The target is protein 33 of prophage P2a, from Bacilli, and the sequence used here may be a single domain of it. Its binding site is made mostly of helix and loop residues, and the binder is a nanobody (VHH).

Target sequence: MRAQKKPVVIEYEVFQDTVTCFNALQDKLRLDPLRVSYHDPDHPILKIETLEGTMTANIGDYIIKGVRGELYPCKPDIFKQTYDLLD

Starting nanobody: EVQLVESGGGLVQAGGSLRLSCAASGFTVSDDNIGWYRQAPGKQRVVVASIFYNGKTYYPDSVKGRFTISRDNAKNTVYLQMNSLKPEDTAVYYCAKPDRGEYNKFHWGQGTQVTVSS

Here is the predicted structure of the unmutated complex.
């Protein structure tokens, strides 16, 4: 049996180690920049707590806010396969 | 038990300076990320400074160049130096850290009032 998922519009930001990105994480996704880990200073990660546990985003990953406000990371290639950009 | 206790708030004239202190217990300030936040009446609480455990800092544009976060690991204390204060900086100021493991949970201090008169 086959089904097609209903279309939904989500909000997203691309994780970068910049003040501009940190402003957007806080203001648009309500994700506090203090969740960034600099354990490896050359490879900062953003820790995202989900119902399935802690997930991580690397620089360049897409941080998606779903329609229920849930946050989750997505690799760039997977994002491009599954989402169309809206202006 | 994690505790954060703010102090150093008060009344100051515009253009003045204040230094806030956040005395921490139940954890080591150099092992965690810690931030300063403020909440004006009827507004959402917003970040004004962050210090990461590796010493990196973050400031939103509204306070960049005027506010400085720092820590004294020997005293287990985090500071917020606020210079060139403006009436719009009037708020209750809180220090906070993320909880270990719980989604979006933070540990908050009780807050300290900062009032900037014109």

Residues are numbered sequentially along each chain, without an antibody numbering scheme. On the target, the site includes Val19, Phe22, Asn23, Gln26, Pro33, Leu34 and Arg35 in helices, along with Asp17, Asp32 and the stretch from Val36 to His39 in loops. Nothing here is measured at the bench: the structures and all effects on binding are a model's predictions. Each round makes one mutation in the incumbent, the best design so far.

Round 1 changes tyrosine 53 to glutamate in CDR2 of the starting nanobody, and the modelled interface improves. Tyr53 lies against the target's Tyr38 and His39, hydrogen bonding to the backbone of both and to the His39 side chain. Glu53 keeps only the packing and backbone bond with Tyr38, while the binder's framework residue Gln44 gains a hydrogen bond to target Arg30. That distant bond may contribute, but the local contacts do not explain the gain. Glu53 is carried forward.

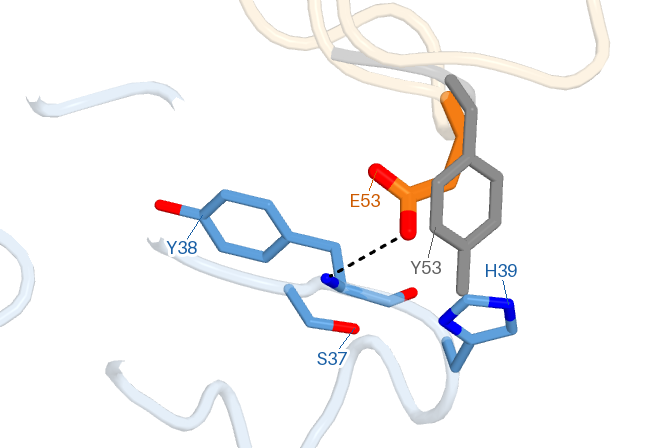
Tyrosine 53 to glutamate, with the old side chain in gray, the new one in orange, and target residues Ser37, Tyr38 and His39 in blue. Throughout, dashed lines are the polar contacts of just the one model drawn; a bond that most other predictions lack is treated as absent in the text.

In round 2, asparagine 33 to valine in CDR1 leaves the modelled interface about the same. Asn33 rests on target Leu34 and hydrogen bonds to the backbone of Leu34 and Val36. Valine keeps the packing but has no polar group for those bonds. Elsewhere, the binder's Phe52 loses contact with target Pro33 and Leu34, while its Val47 reaches both and its Tyr37 reaches Leu34. The new packing may offset the losses. The incumbent stays.

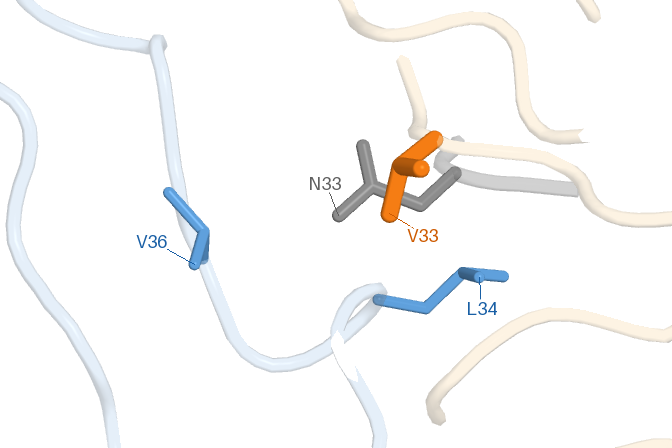
Asparagine 33 to valine, beside target Leu34 and Val36.

Round 3 takes asparagine 33 to phenylalanine, and the modelled interface deteriorates sharply. The bonds to the target backbone disappear again, and the ring only grazes target Leu34. Since valine gives up the same bonds at no clear cost, the likelier problem is a side chain too large for this spot. Asn33 is retained.

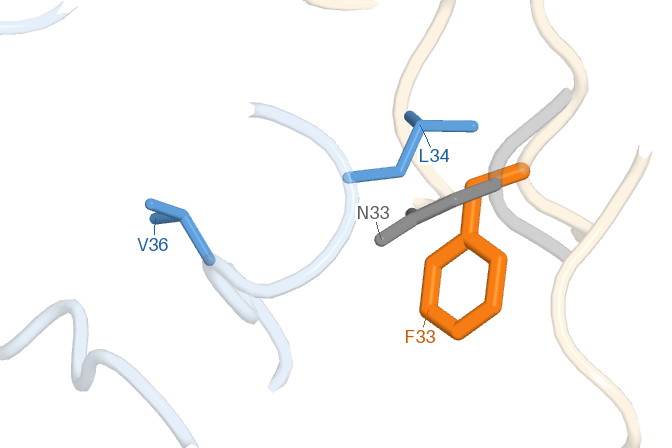
Asparagine 33 to phenylalanine, with target Leu34 and Val36.

With phenylalanine 52 to alanine in CDR2, round 4 sees the modelled interface deteriorate. Phe52 sits in a largely hydrophobic patch formed by the target's Phe22, Pro33, Leu34, Val36 and Tyr38. Alanine reaches only Tyr38, and among other shifts the binder's Lys56 loses its hydrogen bond to that residue. A methyl group probably leaves too much of the patch uncovered, and the mutation is dropped.

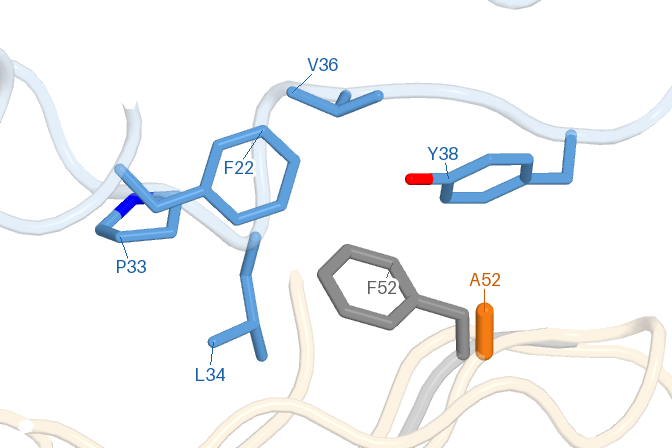
Phenylalanine 52 to alanine, among target Phe22, Pro33, Leu34, Val36 and Tyr38.

Round 5 mutates tyrosine 58 to asparagine, also in CDR2. The modelled interface deteriorates. Tyr58 lays its ring against target Phe22 and Pro33 and hydrogen bonds to target Asn23. Asparagine retains only the Phe22 contact, and the binder's Lys56 stops packing against target Tyr38. The shorter side chain seems unable to span this helical surface, so Tyr58 stays.

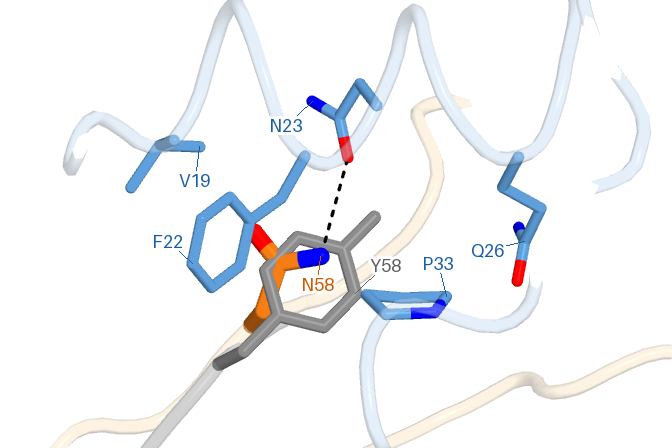
Tyrosine 58 to asparagine, facing target Val19, Phe22, Asn23, Gln26 and Pro33.

Isoleucine 34 to glutamate, the CDR1 mutation of round 6, makes no appreciable difference to the modelled interface. Either residue has only marginal contact with the target's Leu34, which may be why such a large change in chemistry is tolerated. Target Tyr38 loses its packing with binder Glu53 and its hydrogen bond with binder Lys56, at no evident cost. The incumbent keeps Ile34.

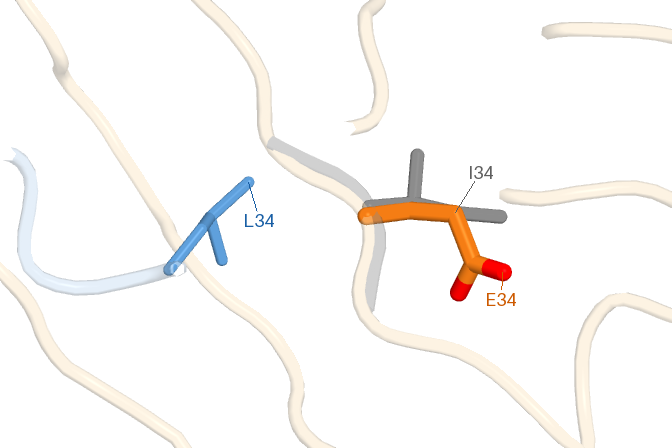
Isoleucine 34 to glutamate on the binder, near Leu34 of the target.

Round 7 changes glutamate 53 to isoleucine, and the modelled interface holds roughly steady. Glutamate's packing and backbone hydrogen bond with target Tyr38 are lost, and isoleucine merely brushes target His39. Those contacts therefore appear dispensable, and the gain in round 1 may owe more to removing tyrosine than to adding a charge. Glu53 remains.

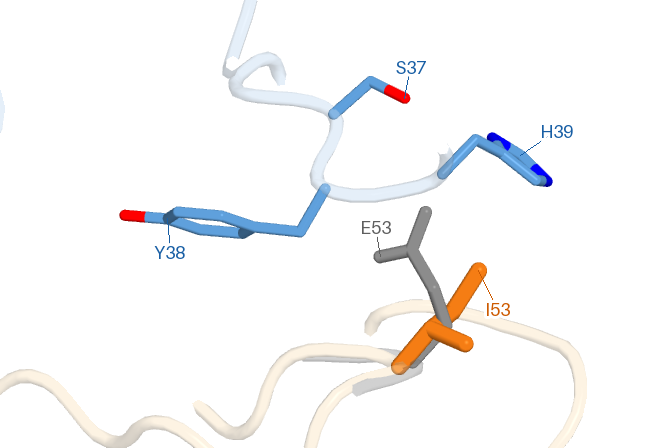
Glutamate 53 to isoleucine, alongside target Ser37, Tyr38 and His39.

In round 8 the mutation is phenylalanine 52 to lysine, and the modelled interface deteriorates severely. The model cannot place this variant on the target with confidence, so there are no new contacts to read. A plausible cause is the cost of burying a charged, flexible side chain where the ring meets target Phe22, Pro33 and Leu34. The incumbent is unchanged.

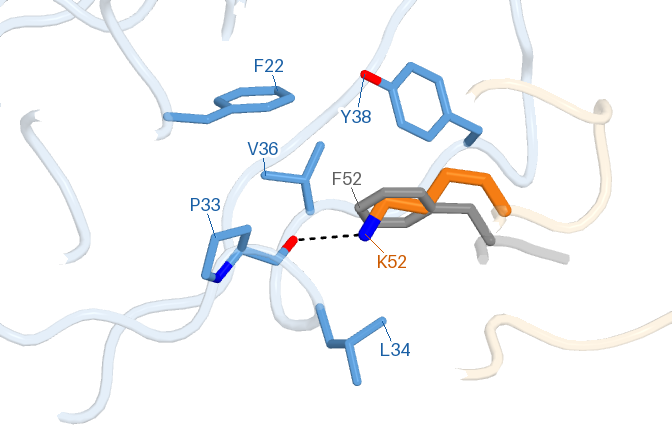
Phenylalanine 52 to lysine, with target Phe22, Pro33, Leu34, Val36 and Tyr38.

Round 9 tries tyrosine 58 to glutamine, under which the modelled interface deteriorates. Like tyrosine, glutamine touches target Phe22 and Pro33 and hydrogen bonds to Asn23, although the binder's Lys56 loses its packing against target Tyr38. The contacts at position 58 do not account for the decline. A broad, rigid ring may simply make them better than a flexible chain does. Tyr58 is kept.

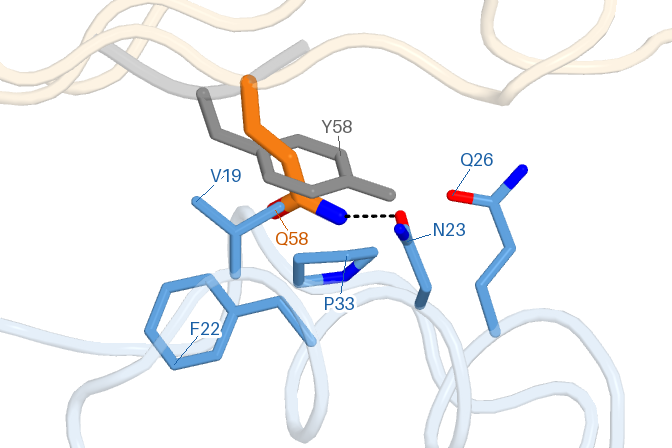
Tyrosine 58 to glutamine, beside target Val19, Phe22, Asn23, Gln26 and Pro33.

When round 10 changes tyrosine 58 to histidine, the modelled interface deteriorates. Histidine preserves the bond to target Asn23 and the contact with Phe22, but touches Val19 in place of Pro33, which the binder's Val47 picks up. Together with the asparagine and glutamine results, this suggests that the surface favors tyrosine's larger, more hydrophobic ring and that the hydrogen bond alone is not enough. The incumbent stands.

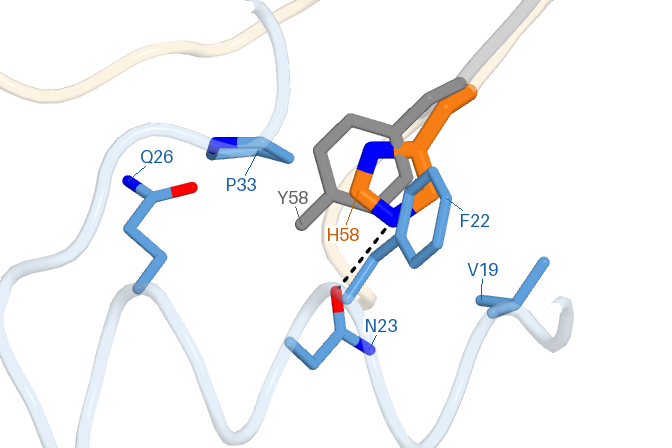
Tyrosine 58 to histidine, with target Val19, Phe22, Asn23, Gln26 and Pro33.

Round 11 mutates glycine 35 to lysine in CDR1, and the modelled interface deteriorates greatly. Gly35 makes only glancing contact with target Leu34, and the lysine variant has no reliable predicted placement. Glycine lacks a side chain, so its value may lie in the room it leaves for the target to approach. The mutation is discarded.

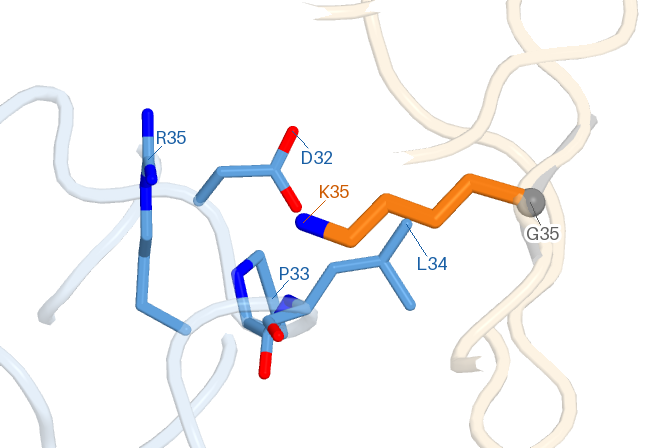
Glycine 35 to lysine, with the variant laid onto the earlier design's pose near target Asp32, Pro33, Leu34 and Arg35.

Glycine 35 to methionine follows in round 12, and the modelled interface deteriorates by a wide margin. The light touch on target Leu34 gives way to a complex whose arrangement the model cannot settle. Methionine is uncharged, so bulk is the simplest explanation that covers both it and lysine. Gly35 stays.

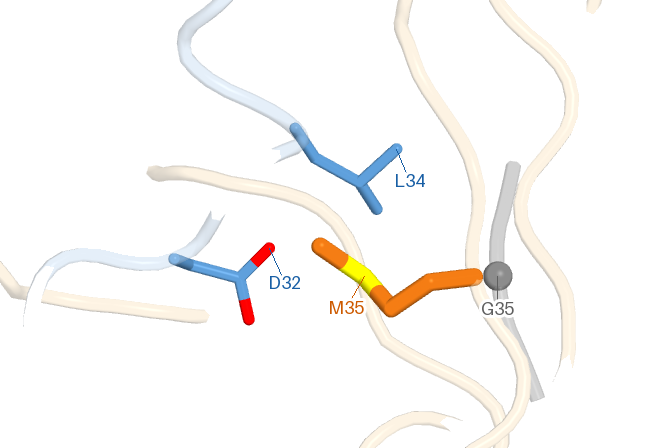
Glycine 35 to methionine, next to target Asp32 and Leu34.

Round 13 changes phenylalanine 52 to leucine. The modelled interface deteriorates steeply, and no trustworthy binding geometry emerges to compare with the ring's fit in the target's hydrophobic patch. Hydrophobicity alone is apparently insufficient, and the flat aromatic shape may be what alanine, lysine and leucine all lack. The contacts do not explain why leucine fares worse than alanine. Phe52 is retained.

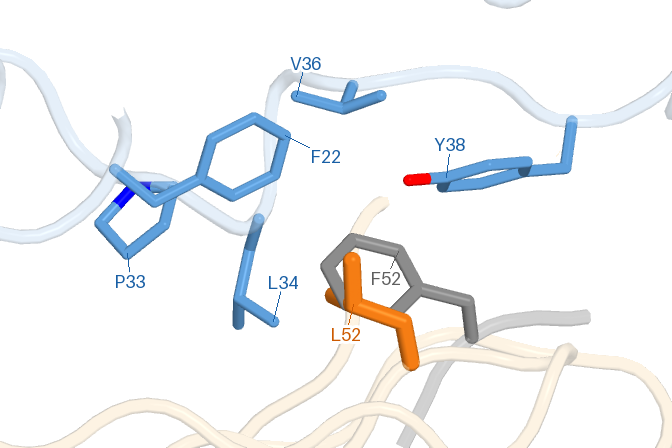
Phenylalanine 52 to leucine, among target Phe22, Pro33, Leu34, Val36 and Tyr38.

In round 14, with phenylalanine 106 to tyrosine in CDR3, the modelled interface improves. Phe106 leans on target Asp32, Leu34 and Arg35. Tyrosine exchanges that packing for a hydrogen bond to Asp32, and the binder's Ser50 loses contact with target Leu34. A hydroxyl is a good partner for a carboxylate, so the new bond plausibly outweighs the lost packing. Tyr106 joins Glu53 in the incumbent.

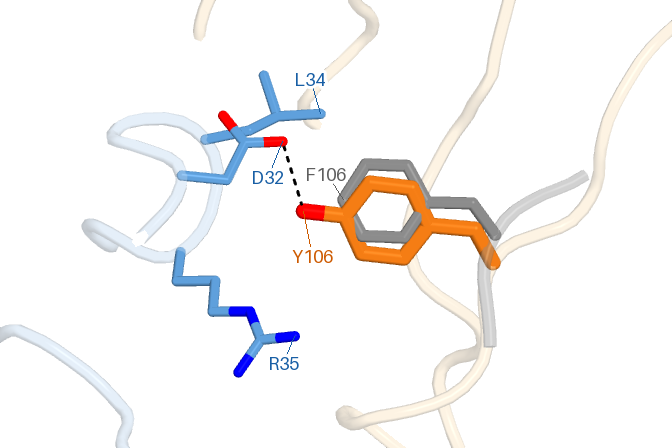
Phenylalanine 106 to tyrosine, beside target Asp32, Leu34 and Arg35.

Round 15 takes lysine 56 to phenylalanine in CDR2, and the modelled interface deteriorates. Lys56 forms a salt bridge with target Asp17 while lying against target Tyr38. Phenylalanine keeps the Tyr38 contact and adds one with target Phe22, but it cannot pair with the aspartate. The charge pair seems to be worth more than the extra nonpolar contact. Lys56 remains.

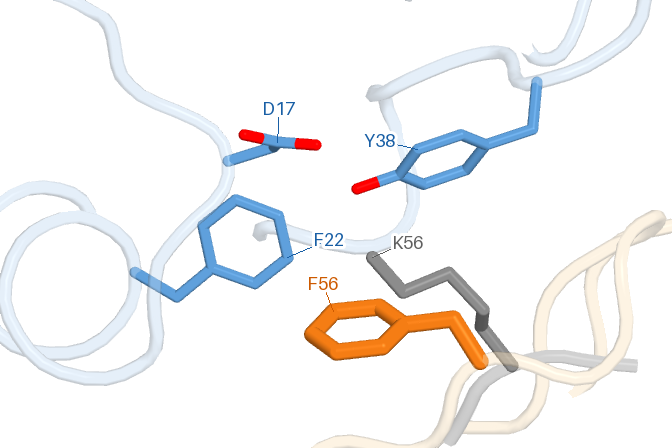
Lysine 56 to phenylalanine, with target Asp17, Phe22 and Tyr38.

Round 16 mutates proline 98 to isoleucine in CDR3, and the modelled interface improves. Pro98 contacts target Leu34, whereas isoleucine reaches both Leu34 and Arg35. The branched side chain probably covers more of this surface, and lifting proline's restraint on the backbone may also help. Ile98 is carried forward.

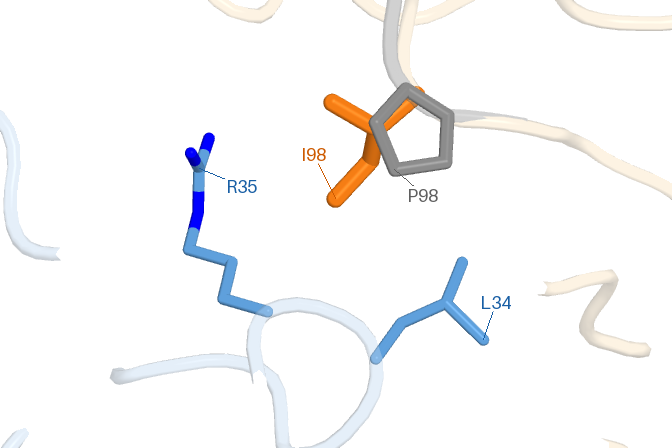
Proline 98 to isoleucine, against target Leu34 and Arg35.

The best design of the series combines tyrosine 53 to glutamate, phenylalanine 106 to tyrosine and proline 98 to isoleucine. Its modelled interface is far better than that of the starting nanobody and is predicted with confidence.

Final nanobody: EVQLVESGGGLVQAGGSLRLSCAASGFTVSDDNIGWYRQAPGKQRVVVASIFENGKTYYPDSVKGRFTISRDNAKNTVYLQMNSLKPEDTAVYYCAKIDRGEYNKYHWGQGTQVTVSS

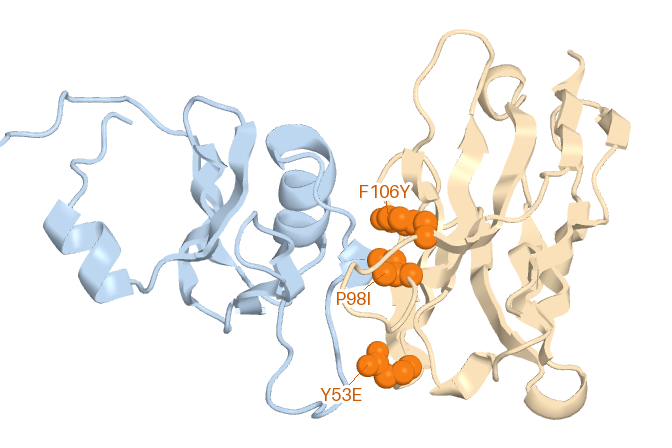
The whole final complex, with the target in pale blue, the binder in pale orange and the side chains that differ from the start as orange spheres.

Against this target, the predictions favor a binder that covers the hydrophobic surface around target Phe22, Pro33, Leu34 and Tyr38 with aromatic rings. Phenylalanine at binder position 52 and tyrosine at 58 outperform every replacement tried, with the tyrosine also bonding to target Asn23. Isoleucine at 98 extends the packing over target Leu34 and Arg35.

Around that core, the predictions favor polar partners for the target's acidic residues: lysine at binder position 56 for Asp17, and tyrosine at 106 for Asp32, which also bonds to the binder's Tyr37. Position 53 is more permissive. Glutamate there is preferred to tyrosine and in the final model bonds to target Ser37 and the backbone of Tyr38 and His39, yet isoleucine does about as well when tried. Binder position 34 tolerates glutamate as well as isoleucine.

Close to target Leu34, the predictions favor small residues, with glycine at binder position 35 and asparagine or valine at 33. They weigh against adding bulk at either place, giving up the rings of Phe52 or Tyr58, and trading the Lys56 salt bridge for more packing.